Nanobody side chains at the surface of a bacterial cupin

A glutamate on a strand of the target, a bacterial cupin domain-containing protein, sat where the nanobody's CDR1 and CDR3 loops met, offering them both an acidic side chain and a backbone to pair with. All structures and outcomes described here were model predictions, and none was tested experimentally.

Target sequence: MQTASKHLDELEWDRWPLDQVALRGKAEWKELLGSGSGCQNDMTMGVVRIRQGESLEPHYHAQPETYFTLSGRGTVTIEDVVHEVEPGRMLFIPGNARHQINNVDEADLMILYVFAISDFGKVKYHF

Starting nanobody sequence: QVQLQESGGGLVQPGGSLRLSCAASGFAFSEYEMYWVRQAPEKGLEWVSTIRPKSGKTFYKDSVKGRFTVSRDNAKNTLYLQMNSLKPEDAAQYYCAKTQKVGSSRVISTDSRGQGTQVTVSS

In silico complex, binder last:
Amino acid sequence: MQTASKHLDELEWDRWPLDQVALRGKAEWKELLGSGSGCQNDMTMGVVRIRQGESLEPHYHAQPETYFTLSGRGTVTIEDVVHEVEPGRMLFIPGNARHQINNVDEADLMILYVFAISDFGKVKYHF
Amino acid sequence: QVQLQESGGGLVQPGGSLRLSCAASGFAFSEYEMYWVRQAPEKGLEWVSTIRPKSGKTFYKDSVKGRFTVSRDNAKNTLYLQMNSLKPEDAAQYYCAKTQKVGSSRVISTDSRGQGTQVTVSS
Repeated sequence: MQTASKHLDELEWDRWPLDQVALRGKAEWKELLGSGSGCQNDMTMGVVRIRQGESLEPHYHAQPETYFTLSGRGTVTIEDVVHEVEPGRMLFIPGNARHQINNVDEADLMILYVFAISDFGKVKYHF
Repeated sequence: QVQLQESGGGLVQPGGSLRLSCAASGFAFSEYEMYWVRQAPEKGLEWVSTIRPKSGKTFYKDSVKGRFTVSRDNAKNTLYLQMNSLKPEDAAQYYCAKTQKVGSSRVISTDSRGQGTQVTVSS
């Protein structure tokens, strides 16, 4: 296992393909750890950005996930419970729990996400 | 005790309009940020709109922006959602809600929303 270091500004924002945006929402993200960079680790990490009024639509995946809010305000709905999030807020999302992110404020909502899996490409999203 | 009661749902044709109301009691309504959320069959709760207590500023999910207008009447302790240009995808049970503190978190759960009112958009 090798040391890895990346700054968010060194990366470009990824997006869903345009024909999937109606289903998946307009979330953007930057992968920090676990993309096919030759690193072998037990986790994947990145940052998701949700602009005002935009969302990551309801979905689930087998892998548990942790969110940590870096900036902005919004909601993360996990099953039938809507959680407000603000900078410093951590949420653990159990595997297969349906969840969504909504930005309910003016500023961009920025959330660090972590999966306990070495390759983000192996996370199968079910919308 | 906190009580929220939604009304104004019904059956409407595509392109039609409805106005939802939410009667609030048991808390200082004018001091709380209020939410509209909705739930379609076999789906989780979806955020629709928010209105701030002090600034009165409103926020909308992109899919309803320009068609829905949230408002409040603090004298009547009532929250409203004006829904115009309704589409089949807007069909859902609609709830008004406020957050409540659970430990250090603020959440909307079944205890912090009403029973809901059904909006059906005919095909």

Numbering ran sequentially along each chain, with no antibody scheme, making that glutamate E84. The binder's CDR3 lay along target residues V81 to E84, its CDR2 faced the target loop from V104 to E106, and its framework added further contacts. Each trial made one or two replacements in the current lead, meaning the best design so far.

Trial 1. The model suggested that F to K at position 59, together with V to I at position 107, greatly hindered recognition of the target. Binder F59 had rested against target V104, D105 and E106, and binder V107 against target V81 and H83. The variant could not be placed reliably. Losing a broad aromatic face was a plausible cause, but this trial did not separate the replacements.

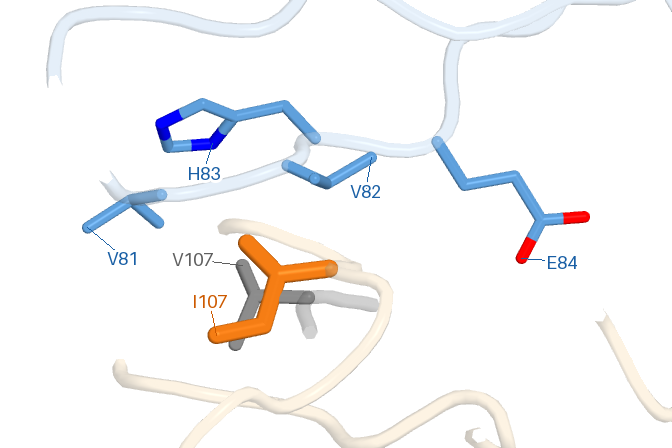
V to I at position 107, with the old side chain gray, the new one orange, and target V81, V82, H83 and E84 blue. Here and below, any dashes link polar atoms that lie close in one sampled model; only those that persist from model to model count as bonds in the text.

Trial 2. R to Y at position 52 was worth a look, because it severely impaired predicted binding. In CDR2, R52 had formed a salt bridge with target D105 while lying near the like charge of target R73. Tyrosine gave no dependable pose. Its neutral ring could not make that salt bridge, suggesting that positive charge mattered here.

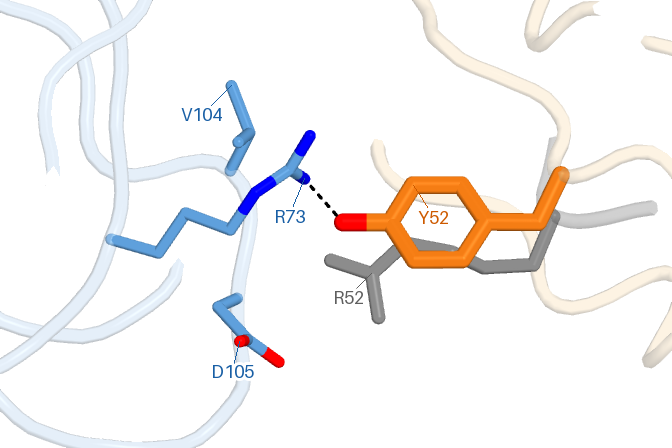
R to Y at position 52, beside target R73, V104 and D105.

Trial 3. Engineered into the current lead, I to T at position 108 loosened modelled binding sharply. Binder I108 had both packed against target V82 and shared a backbone hydrogen bond with it. The variant's placement was uncertain. Threonine offered the same backbone groups, so the likelier problem was a smaller, more polar side chain covering the valine poorly.

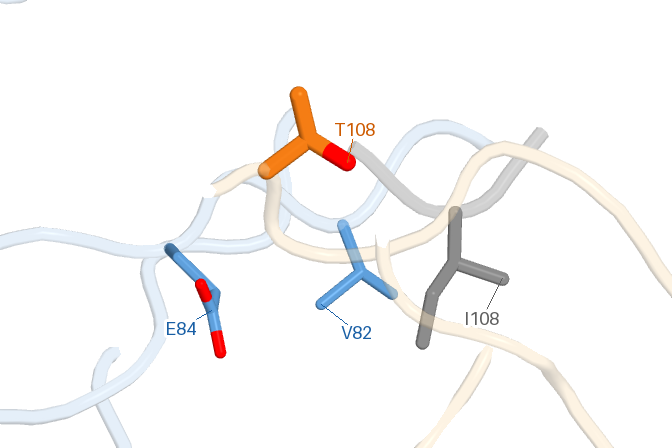
I to T at position 108, laid onto the earlier design's pose, with target V82 and E84.

Trial 4. K to Y at position 57 with R to K at position 106 amounted to a large downgrade in predicted binding. Binder K57 had made a salt bridge to target E106, while binder R106 had lain against target E84, bonded backbone to backbone. No trustworthy pose emerged. The lost charge at 57, the lost guanidinium group at 106, or both could have been responsible.

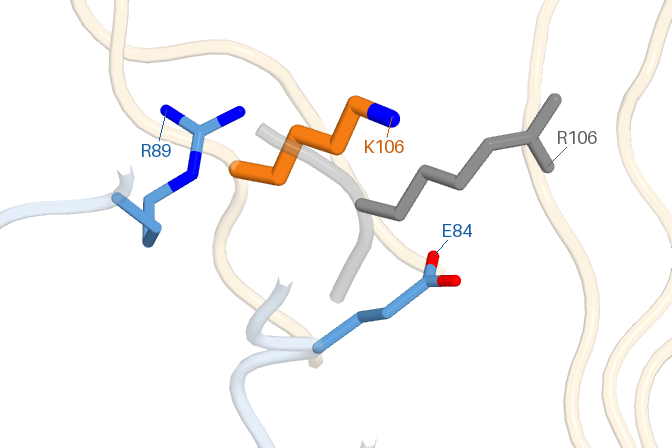
R to K at position 106, near target E84 and R89.

Trial 5. R to K at position 52 was flagged as probably tighter than the current lead in the model. Lysine kept the salt bridge to target D105 and, in this pose, avoided the close approach to target R73. Elsewhere, binder W47 gained packing against target N103, and binder E33 lost its salt bridge to target R73. A more compact positive group may have fitted better between an acid and a base. This variant became the current lead.

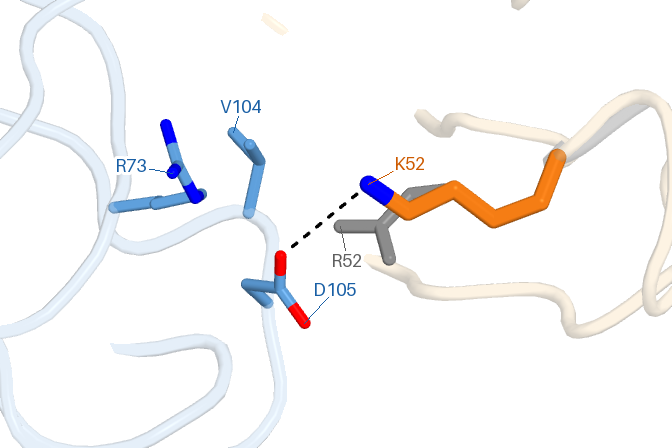
R to K at position 52, with target R73, V104 and D105.

Trial 6. The model suggested that K to H at position 57 strongly hindered recognition. The binder's lysine had paired with target E106, whereas histidine only grazed it. Being shorter and mostly uncharged at neutral pH, histidine probably lacked both the reach and the charge for that salt bridge.

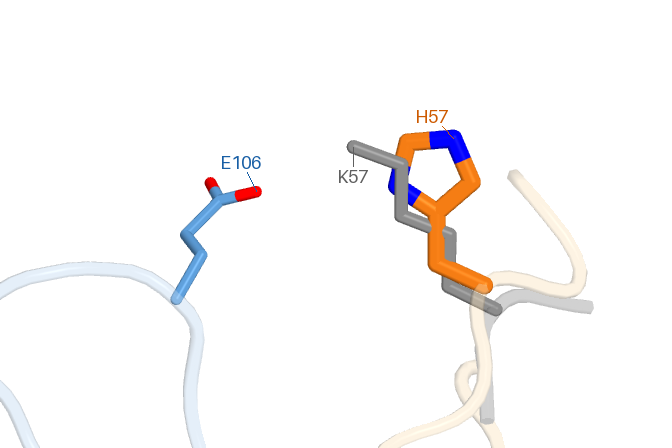
K to H at position 57, opposite target E106.

Trial 7. K to R at position 52 with R to S at position 106 deserved attention, because it badly impaired computed binding. Binder K52 had paired with target D105, and binder R106 had lain along target E84. The variant had no reliable pose. Since the starting design had accommodated arginine at 52, suspicion fell mainly on the small serine, although it was not tested alone.

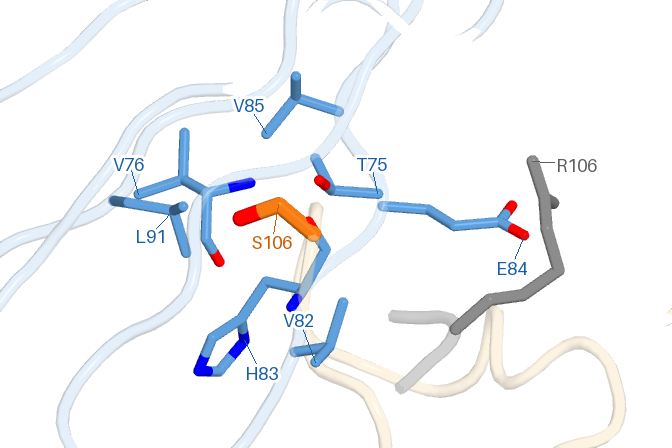
R to S at position 106, laid onto the earlier design's pose, with target residues including V82, H83 and E84.

Trial 8. Built into the current lead, A to T at position 28 and T to A at position 99 together tightened predicted binding. Binder position 28, in CDR1, made no lasting target contact with either side chain. Position 99, in CDR3, touched target E84 before and after. Alanine may have fitted more easily beside that glutamate, but the contacts did not explain the gain or assign it to either replacement. Both were carried forward.

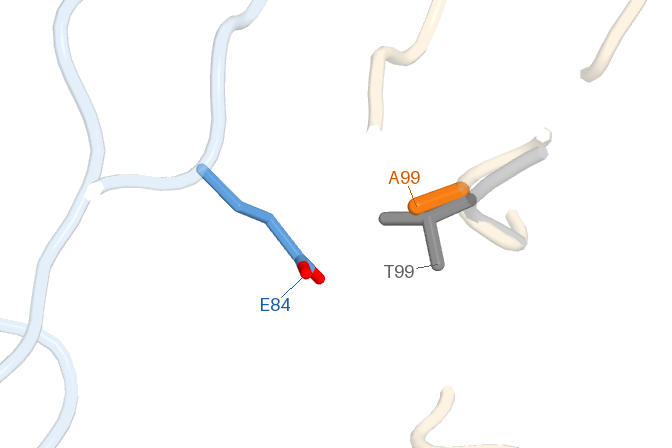
T to A at position 99, next to target E84.

Trial 9. T to Y at position 50 was best read as a major downgrade to modelled binding. The CDR2 threonine had only brushed target V104, and with tyrosine the binder could not be positioned with confidence. A light contact need not mean spare room, and the large ring may have crowded the interface.

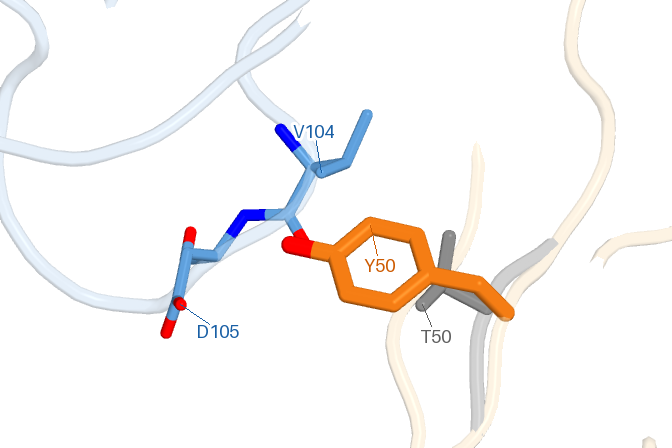
T to Y at position 50, laid onto the earlier design's pose, with target V104 and D105.

Trial 10. F to S at position 59 with V to Y at position 107 was flagged as far looser than the current lead in the prediction. Binder F59 had covered target Q52, V104, D105 and E106, and binder V107 had nestled against target V81 and H83. No credible pose remained. One replacement removed packing surface and the other added bulk, and either could have spoiled the fit.

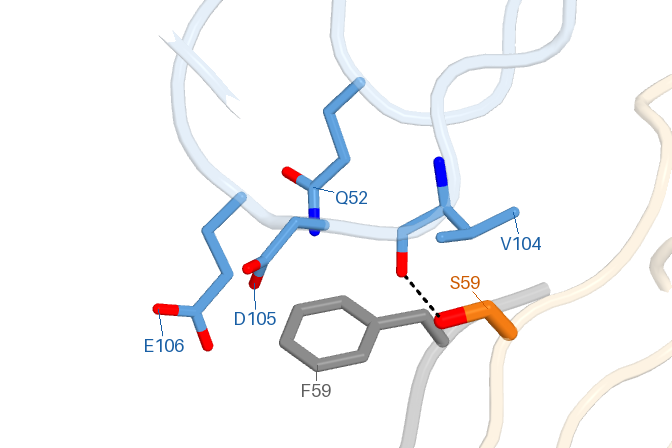
F to S at position 59, with target Q52, V104, D105 and E106.

Trial 11. The model indicated that R to H at position 106 greatly hindered recognition. In the current lead, binder R106 engaged target E84 through a backbone hydrogen bond, packing and a salt bridge, despite lying near target R73. Histidine left the pose unresolved. This lone replacement implied that arginine's length or charge mattered beyond the backbone pairing.

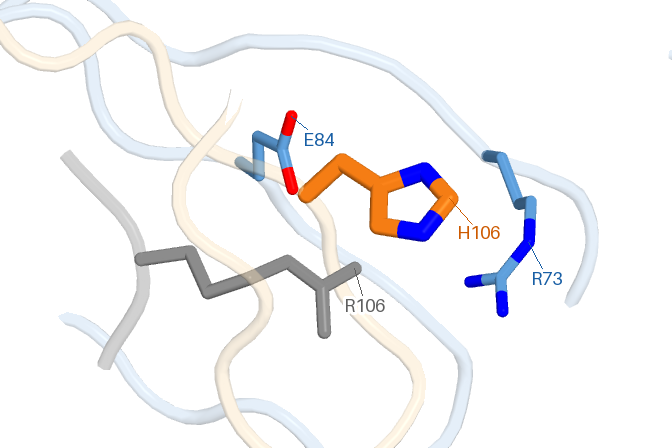
R to H at position 106, laid onto the earlier design's pose, with target R73 and E84.

Trial 12. Y to N at position 35 with F to Y at position 59 merited a look, because it severely impaired expected binding. Binder Y35 had leaned on target E84 and hydrogen-bonded to it, while binder F59 had spanned target Q52 and V104 to E106. The variant's geometry was uncertain. Asparagine may have fallen short of the glutamate, or the added hydroxyl at 59 may have been awkward to bury.

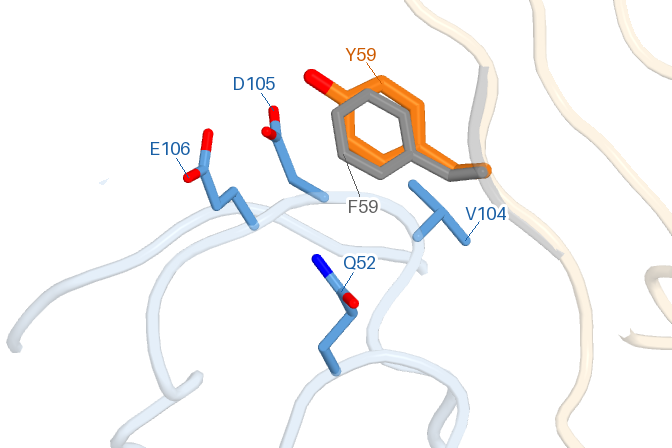
F to Y at position 59, laid onto the earlier design's pose, with target Q52, V104, D105 and E106.

Trial 13. Introduced into the current lead, S to R at position 105 greatly loosened predicted binding. The binder's serine had scarcely reached target R89. Arginine made a hydrogen bond to target H83, but neighbouring binder S104 lost one to target R89. The long, positive side chain may have disturbed this part of CDR3 at a cost that its new bond could not repay.

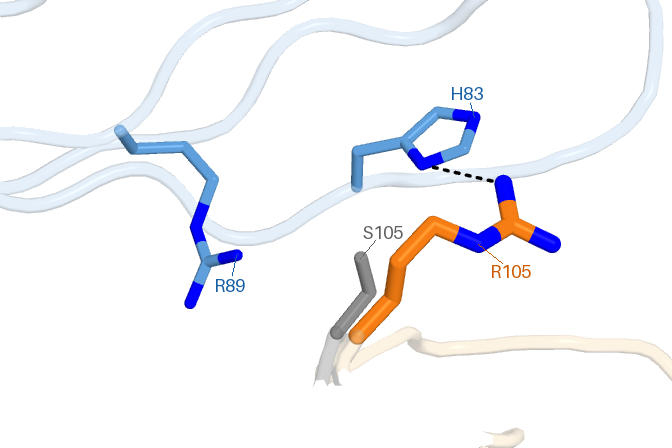
S to R at position 105, near target H83 and R89.

Trial 14. S to D at position 105 with R to S at position 106 counted as a steep downgrade in computed binding. Binder S105 had made only glancing contact with target R89, and aspartate could in principle have attracted that arginine, but no dependable pose supported this. Losing binder R106's side-chain contacts with target E84 was a plausible cause, though the aspartate might also have contributed.

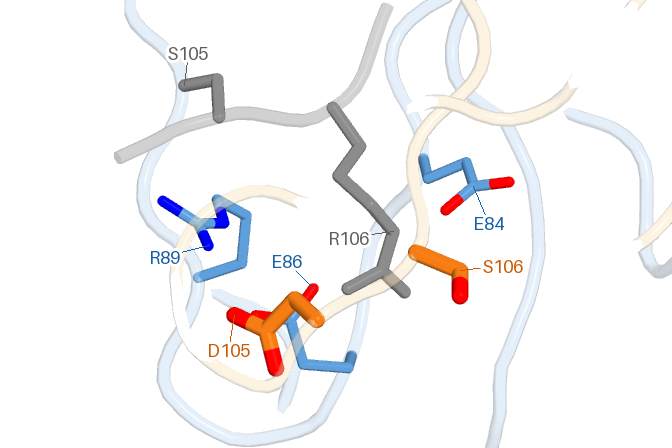
S to D at position 105 and R to S at position 106, laid onto the earlier design's pose, with target E84, E86 and R89.

Trial 15. A to R at position 99 was flagged by the model as much looser than the current lead. Arginine kept alanine's packing against target E84 and added a salt bridge to it, but also approached the positive target R73. Binder S104 lost a hydrogen bond to target R89. Other shifts looked helpful: binder Y35, K61 and D62 gained contacts with target V104, N102 and K26, respectively, and binder E33 no longer lay close to target E84. The contacts alone thus explained the result poorly, although the bulky arginine may have strained the fit.

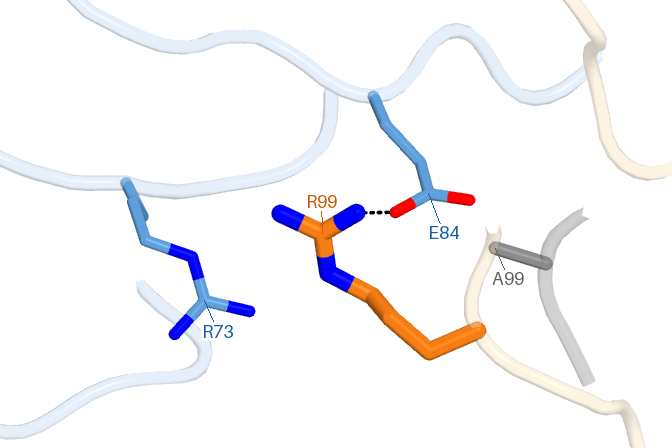
A to R at position 99, with the old binder laid onto the new pose, beside target R73 and E84.

Trial 16. The model suggested that R to W at position 106 severely hindered recognition. The binder's arginine had supplied packing, backbone pairing and a salt bridge at target E84, and tryptophan yielded no convincing pose. Taken with the histidine result, this suggested that aromatic bulk was no substitute for a flexible, positive side chain.

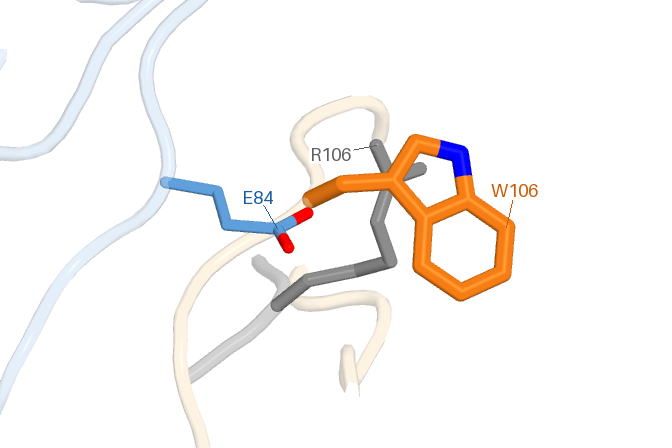
R to W at position 106, laid onto the earlier design's pose, with target E84.

Trial 17. V to I at position 107 was worth a look, because it improved predicted binding. Both binder side chains lay against target V81 and H83. Isoleucine kept valine's branched, nonpolar character, and its extra carbon probably filled the space more fully. The variant became the current lead. In hindsight, this pointed to lysine at 59 as the liability in trial 1, although the surrounding sequence had since changed.

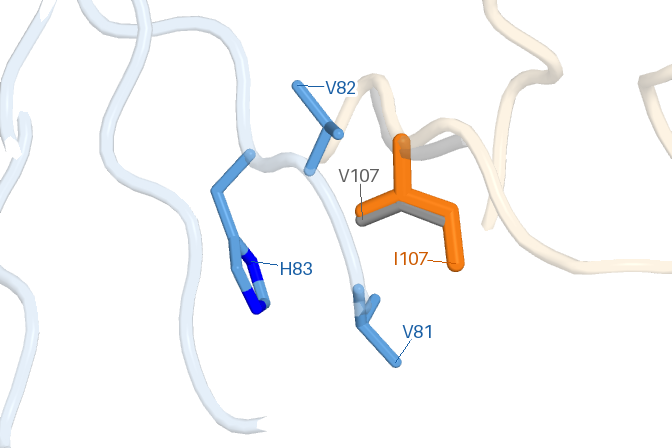
V to I at position 107, with target V81, V82 and H83.

Trial 18. Engineered into the current lead, K to R at position 52 and R to S at position 106 again loosened modelled binding greatly. Binder K52 had paired with target D105, and binder R106 with target E84. As in trial 7, the variant could not be placed reliably, so the intervening gains did not offset this pair. K52 also lay near target R73 in the current lead, making relief of repulsion a doubtful explanation for trial 5.

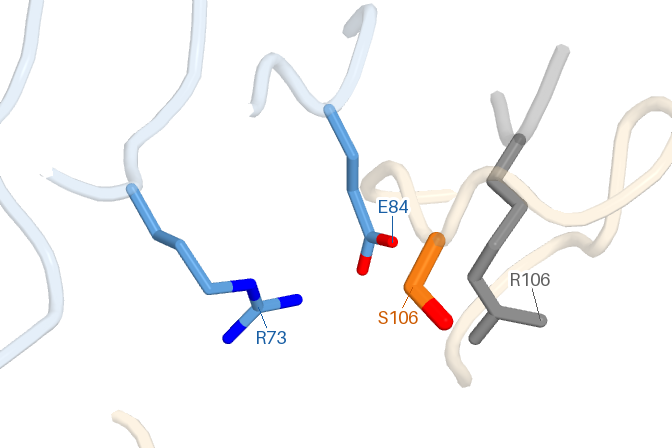
R to S at position 106, laid onto the earlier design's pose, near target R73 and E84.

The best design overall came from trial 17. It carried A to T at position 28, R to K at position 52, T to A at position 99 and V to I at position 107. Its predicted binding ranked far above that of the start, and its interface was modelled with confidence.

Final nanobody sequence: QVQLQESGGGLVQPGGSLRLSCAASGFTFSEYEMYWVRQAPEKGLEWVSTIKPKSGKTFYKDSVKGRFTVSRDNAKNTLYLQMNSLKPEDAAQYYCAKAQKVGSSRIISTDSRGQGTQVTVSS

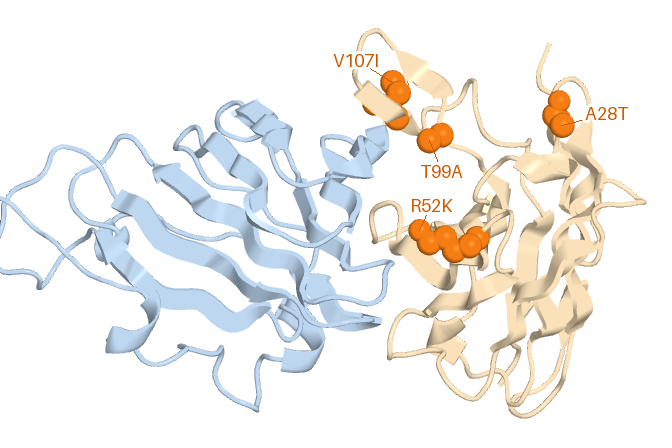
The whole final complex, with the target pale blue, the binder pale orange and the side chains that differ from the start as orange spheres.

The predictions favored a binder whose CDR3 paired with the target strand, joining the backbones of binder R106 and I108 to target E84 and V82. They preferred isoleucine at 107 and 108 against the nonpolar surface around target V81 and V82. Around target E84, the best arrangement was the binder's arginine at 106, a hydrogen-bonding tyrosine at 35 and a small alanine at 99, though those choices at 35 and 99 rested partly on paired replacements. Serines stayed at binder positions 104 and 105, the former bonding to target R89.

In CDR2, the predictions favored lysines at 52 and 57 for target D105 and E106, with phenylalanine at 59 spread across the same loop, although F59 was never replaced alone. The binder's framework residues L45, W47, K61 and D62 also contacted the target but were never varied. The changes to avoid were removing positive charge at binder positions 52, 57 or 106, putting a smaller polar residue at 108, and adding large side chains at 50, 99 or 105, even where they offered a new hydrogen bond or salt bridge.